Side-chain requirements for a nanobody against a Micromonospora DUF5753 protein

The chemical problem at this site is to cover a greasy surface and a charged one with the same few loops. The target, a DUF5753 domain-containing protein from an unclassified Micromonospora, presents strands rich in aliphatic and aromatic side chains alongside helices bearing arginines. A binder must bury the first without stranding the charges of the second. All structures and binding effects described here come from computation, and none from measurement.

The target sequence is: MLREATMLRWYEHGWVPGLLQTEAYVRAVYACNDRISTEEAERRVVRRLEQQRVLDGENLSLLVATLDESVLRRPIGGPKVMREQVLHLANLAAEHPRVRLHVVPSSAGAYAGLDGPFIIARVTGGEEVVYLDNQLLGQVVARETDIAEVRDVWEAILGEALAPQQSIDKLMEVAETWI

The starting binder, a 126-residue nanobody, is: QVQLQESGGGLVQAGGSLRLSCAASERTLFIDRMGWFRQGPGKEREFAAAIILDDGSTYYADSVKGRFTISRDNDKNTVYLQMNSLKPDDTAVYYCAAELPNLFNRPTPPGFPNYWGQGTQVTVSS

Co-folded model of the target and the binder:
């Protein structure tokens, strides 16, 4: 179903966005869940990686991700996993024609994005929807007044973020801090 | 919000067949998995069948394996449950369910679909 998206705007302040994760990072994510078997965790890793094929599809024209700097500094899976993950983000931003990354630096302080992550997806035909997640259930929001509110939050976040090249430089800098 | 509409329930004699349908609303961009749960008289709701919409992988409860087949039509945002060799014990309200993908890295507890249909009654007479 994500293959129907023509554009994605993705804000995260806790995790690397699922479509941008390395295999090692994905495995570290599922290692937090003691309630699933090793076999089920492996199945979930495979599914997460398969979902990433949307980046190779021709329907998606652009993915724009805004990441709080803390996403890059949380030691998920340990230093080696994080170094690989941050370098992967830098490579996608530099090399992938349809991926753009913006880092919100720690110096921004309090800003609108701190309330939580979200995705704004545009589909074929131009309609947009918002995907939210939470501690209980995820939800898709299609009511135009709510989508407009989330678009305003996106603009506020982007106004606090580094430009694309500055963000690549920041990613490379942070990667060097992981040993 | 995702809305799920079941259809195809009814009364059938033992040994017969029914086909259930579940249509999701046209705003279902992010659905990862769809499936069927059932609740028999005086029983708790139990898993029956599920399908992963992206790759077509299917899962069945032991009680329905070999008799029930789940399938999908992604263009119509619809899943089907073909129920063959029906038994009186298959009498239940059948609920369609949908699960969102875990894109935000939070583990979703097993068995907690995000959305439920209203249910459709299936009655199997002897």

Residues are numbered sequentially along each chain rather than by an antibody scheme. Each mutant carries one swap in the binder and is compared with the parent sequence, meaning the best design up to that point.

The swap P101M, in CDR3, is predicted to strengthen binding. Proline offers only a backbone hydrogen bond to target Tyr131. Methionine keeps it and also reaches target Leu2, which binder Leu103 gives up, while binder Arg27 gains a salt bridge to target Glu4. A longer, flexible hydrophobic side chain probably fills this space better. Met101 enters the parent sequence.

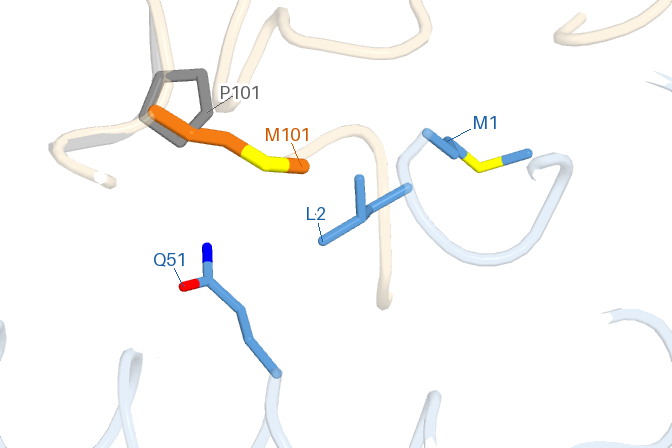
P101M beside target Met1, Leu2 and Gln51, with the old side chain in gray, the new in orange and target residues in blue. These views use one predicted model apiece and draw its polar contacts as dashes; only those that persist from model to model count as bonds in the text.

With R33H, in CDR1, predicted binding is about the same. Arginine lies near the like charge of target Arg47, whereas histidine has no consistent partner. Removing that apparent repulsion brings no clear benefit, and Arg33 stays.

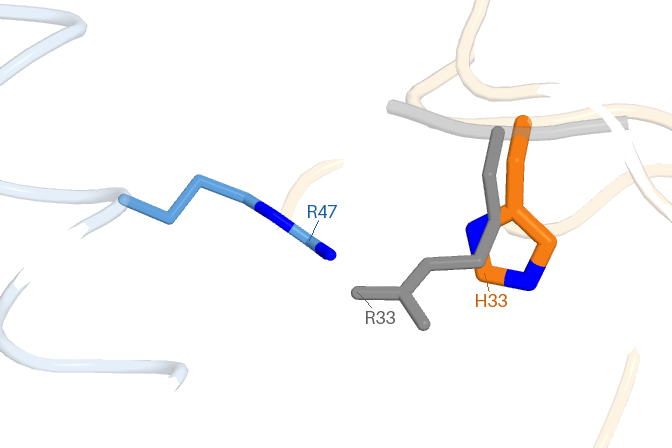
R33H with target Arg47.

The CDR2 swap I52L leaves predicted affinity essentially unchanged. Isoleucine only grazes target Arg47, and leucine rests against it, but binder Asp54 loses its salt bridge to target Arg3. The two changes may offset each other, and the swap is not kept.

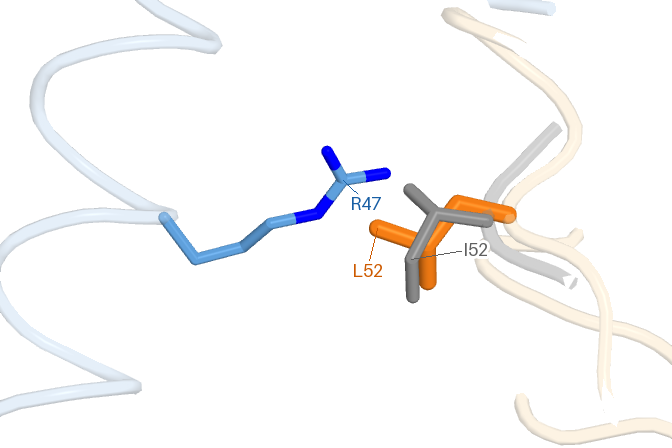
I52L with target Arg47.

For P110D, in CDR3, the predicted effect is neutral. Proline lies against target Ile36 and Glu40. Aspartate gives up Ile36 and forms a salt bridge with target Arg44, but also sets its charge beside Glu40. Attraction and repulsion plausibly cancel, and Pro110 remains.

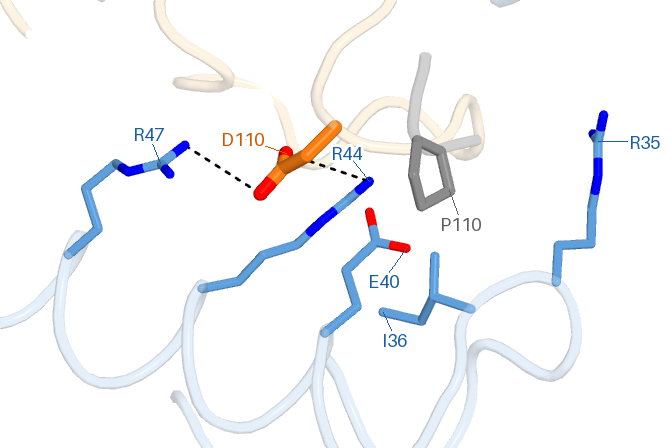
P110D among target Arg35, Ile36, Glu40, Arg44 and Arg47.

Nearby, T108G makes no appreciable difference to predicted binding. Threonine and glycine both hydrogen-bond to target Arg44 through the backbone, which needs no side chain. Other contacts are traded without net effect, and the parent sequence keeps threonine.

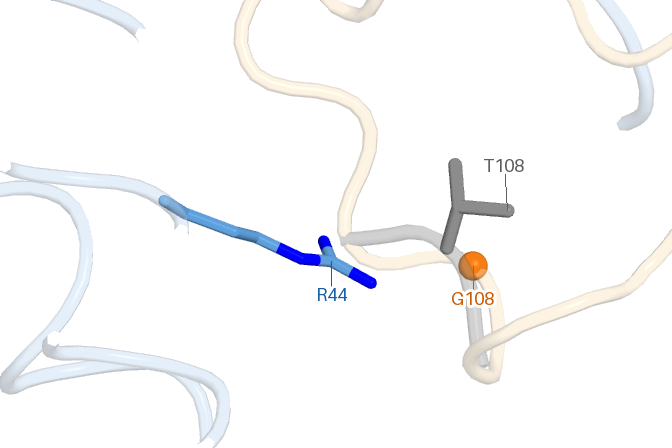
T108G with target Arg44.

Predicted affinity falls with F30Y, in CDR1. Phenylalanine sits among target Leu2, Ile119, Ala121, Val129, Tyr131 and Val140. Tyrosine keeps most of these neighbours and adds hydrogen bonds to the backbone of Ala121 and Val129. The likely explanation is that these do not repay the cost of burying a hydroxyl in a hydrophobic pocket. Phe30 is retained.

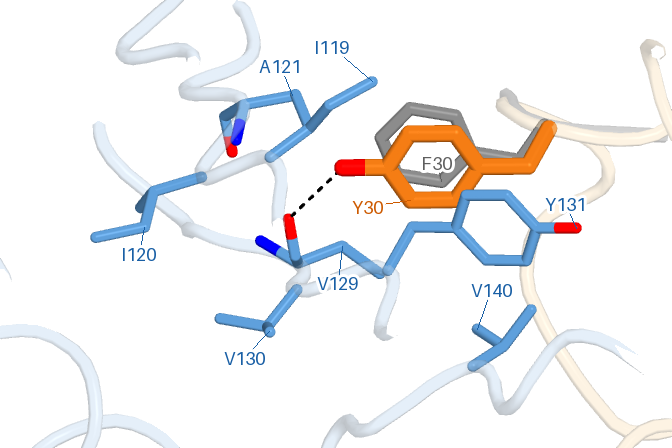
F30Y among target Ile119, Ala121, Val129, Tyr131 and Val140.

With F104D, in CDR3, predicted binding is weaker. The phenyl ring covers target Pro117, Phe118, Ile119, Tyr131 and Asp133. Aspartate hydrogen-bonds to Tyr131 but abandons most of that surface and brings its charge close to Asp133. Lost burial and repulsion probably both contribute, and the swap is discarded.

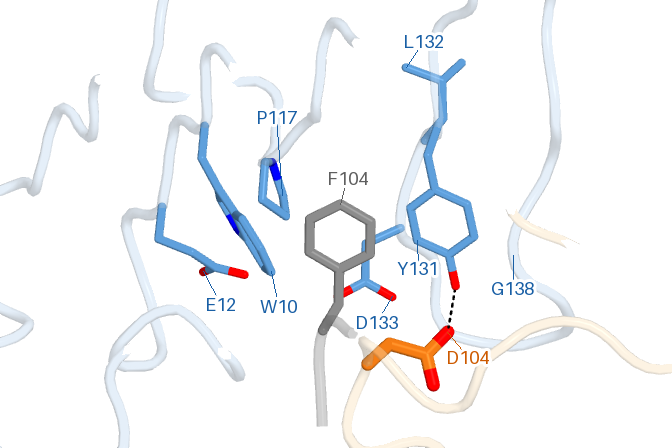
F104D near target Trp10, Pro117, Tyr131 and Asp133.

The predicted effect of L29V, in CDR1, is positive. Leucine touches target Met1, Leu2, Glu4, Ala5 and Val123. Valine preserves the backbone hydrogen bonds to Met1 and Leu2 but exchanges packing against Met1 and Glu4 for the strand residues Ala121 and Val129. Binder Ile31 also gains a backbone hydrogen bond with target Met1, suggesting that the shorter side chain lets the loop settle closer. The swap is carried forward.

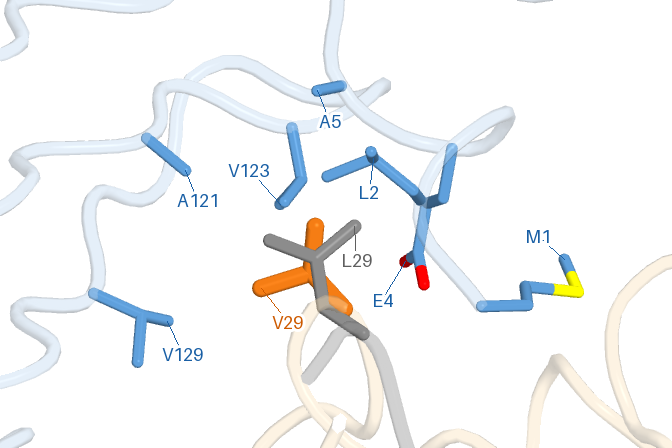
L29V among target Met1, Leu2, Glu4, Ala5, Ala121, Val123 and Val129.

With P109D, in CDR3, predicted affinity rises. Proline scarcely meets target Arg44, whereas aspartate engages it through both a salt bridge and a backbone hydrogen bond. Unlike Asp110 earlier, it has no evident acidic neighbour on the target, which may explain the difference. Binder Gln1 also gains hydrogen bonds to the backbone of target Gly138 and Val140, so the benefit may not be wholly local. Asp109 joins the parent sequence.

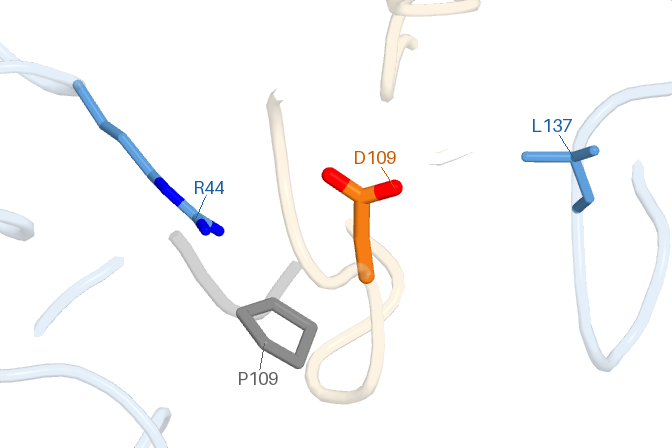
P109D with target Arg44 and Leu137, the old binder superposed on the new pose.

The swap F104M is predicted to weaken binding. Methionine covers much the same surface as phenylalanine and extends to target Trp10 and Glu12. As with aspartate, however, the backbone hydrogen bond to target Trp15 disappears, and binder Leu103 parts from target Tyr131. Together the two mutants suggest that this position needs the shape of a rigid ring as well as hydrophobicity. Phe104 stays.

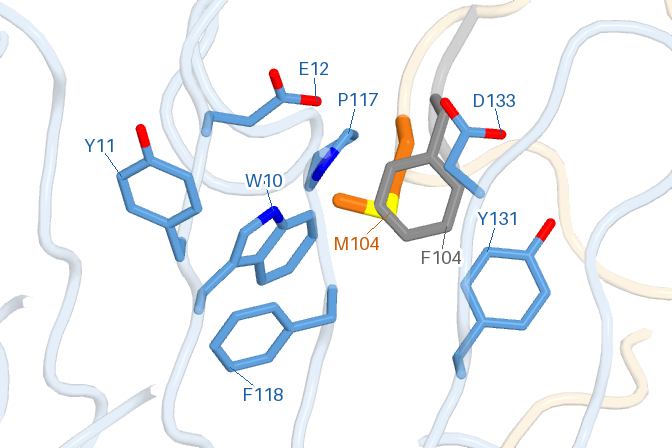
F104M among target Trp10, Glu12, Pro117, Phe118, Tyr131 and Asp133.

For R27I, in CDR1, the predicted effect is negative. Arginine lies along target Val123, Glu127 and Val129, forms salt bridges with Glu4 and Glu127, and hydrogen-bonds to the backbone of Thr124. Isoleucine preserves the packing but none of the polar interactions, so the charged tip appears to matter at this acidic edge. Arg27 is kept.

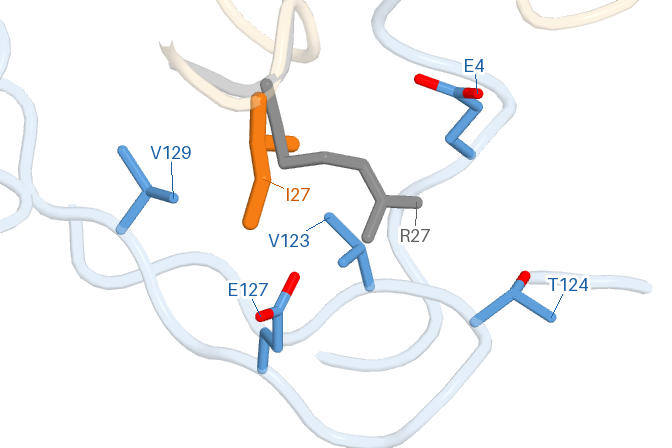
R27I among target Glu4, Val123, Thr124, Glu127 and Val129.

Predicted binding is much weaker with the neighbouring swap E26D. Glutamate reaches target Val140 and Ala142, despite lying near the like charge of Glu127. Aspartate, shorter by a methylene, makes no lasting contact, and binder Gln1 loses its hydrogen bonds to the backbone of target Gly138 and Val140. Reach seems to be what is missing, since the charge is unchanged. Glu26 remains.

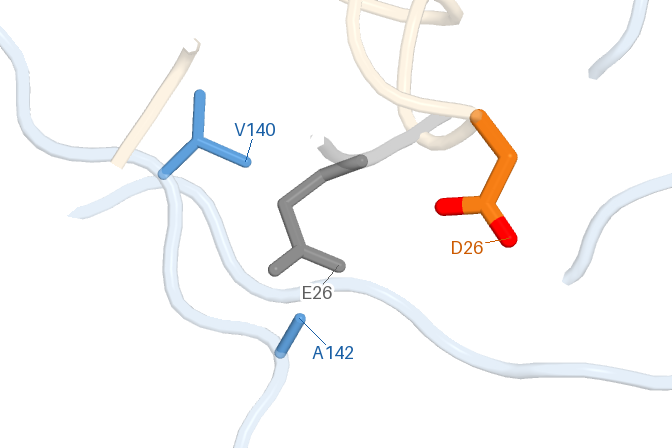
E26D with target Val140 and Ala142.

With G111Y, in CDR3, predicted affinity falls. Glycine only brushes target Arg44, and tyrosine finds no stable partner. Binder Gln1 and Glu26 lose contacts with target Val140, while binder Asp55 and Arg72 approach like charges on the target. Local contacts do not explain the result, though the bulky ring may shift the loop and the pose. Glycine is retained.

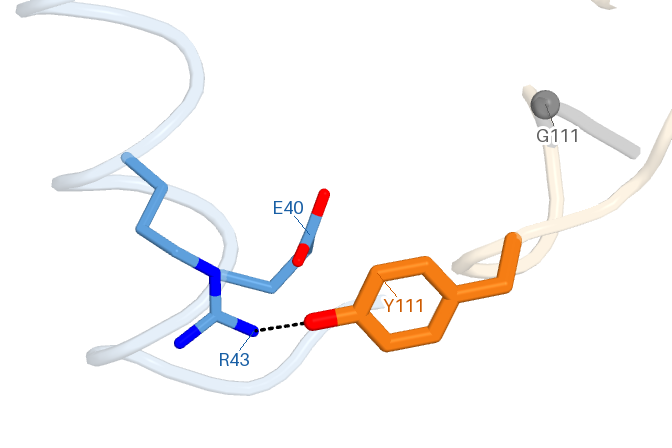
G111Y near target Glu40 and Arg43, the old binder superposed on the new pose.

The CDR2 swap L53P is predicted to weaken binding greatly. Leucine rests against target Met1, which proline hardly reaches. Binder Val29 also loses target Ala5 and Ala121, and binder Leu103 loses target Leu2. Such scattered losses suggest that proline's constrained backbone disturbs the neighbouring loops. Leu53 stays.

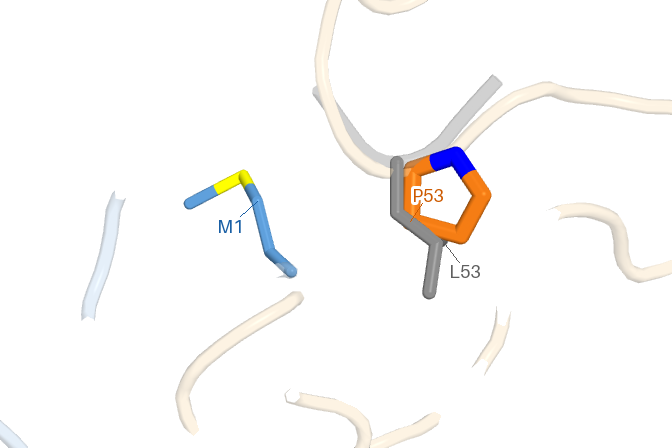
L53P with target Met1.

Predicted affinity falls sharply with N114R, in CDR3. Asparagine lies against target Leu137, and arginine exchanges this for a hydrogen bond to the backbone of Leu136. Binder Phe30 loses target Leu2, and the added hydrogen bonds of binder Gln1 again disappear. A long cation may be ill suited to this leucine-bearing loop, where it forms no salt bridge. The swap is dropped.

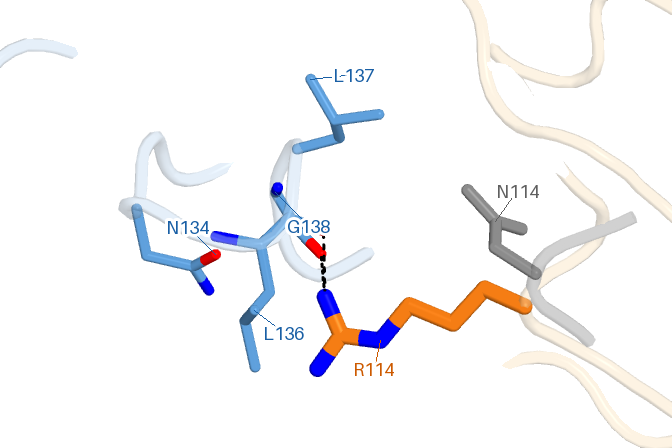
N114R near target Asn134, Leu136, Leu137 and Gly138, the old binder superposed on the new pose.

For N105F, also in CDR3, the predicted effect is strongly negative. Asparagine fits against target Trp15 and Val29 and hydrogen-bonds to target Arg48. Phenylalanine touches target Gly18, Gln21, Val29, Tyr30 and Arg48, but loses both Trp15 and the hydrogen bond, while binder Gln1 and Glu26 lose contacts with target Val140. A large ring probably crowds a site better served by a small polar group. Asn105 is kept.

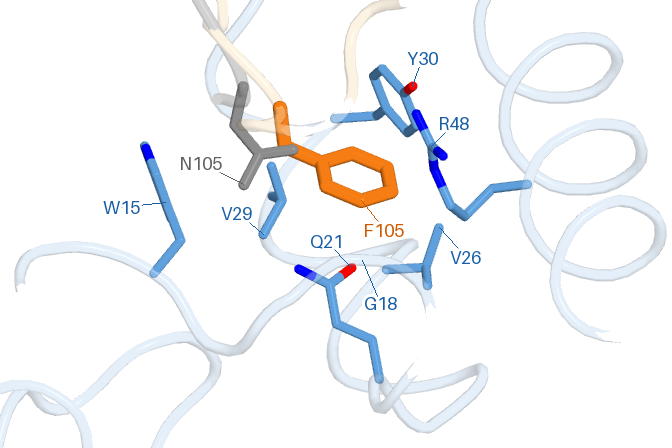
N105F among target Trp15, Gly18, Gln21, Val29, Tyr30 and Arg48.

The best design overall combines P101M, L29V and P109D. Its predicted binding is much stronger than that of the starting nanobody, and its interface is modelled with confidence.

Its sequence is: QVQLQESGGGLVQAGGSLRLSCAASERTVFIDRMGWFRQGPGKEREFAAAIILDDGSTYYADSVKGRFTISRDNDKNTVYLQMNSLKPDDTAVYYCAAELMNLFNRPTDPGFPNYWGQGTQVTVSS

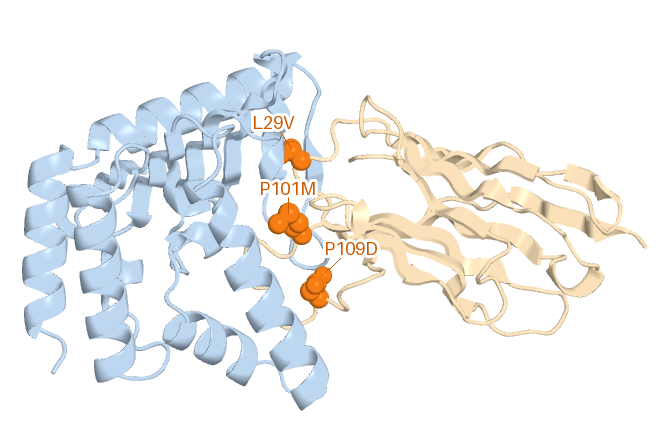
The final complex, with the target in pale blue, the binder in pale orange and the side chains that differ from the start as orange spheres.

Against this target, the predictions favor a hydrophobic centre bordered by well-placed charges. Binder Phe30 and Phe104, with Leu103 alongside, cover the strand surface around target Ile119 and Tyr131, and phenylalanine is preferred to every replacement tried at those two positions. Near the target's amino terminus, the favored binder residues are a compact valine at 29, a flexible methionine at 101 and leucine at 53. At the margins, the binder is best served by arginine at 27 for target Glu4 and Glu127, aspartate at 109 for target Arg44, and a glutamate at 26 long enough to reach target Val140. Binder positions 33, 52, 108 and 110 tolerate the swaps tried without benefiting from them. The predictions argue against a hydroxyl at 30, an acid at 104, proline at 53 and bulky replacements for Asn105, Gly111 or Asn114, even where a larger side chain appears to offer more contact.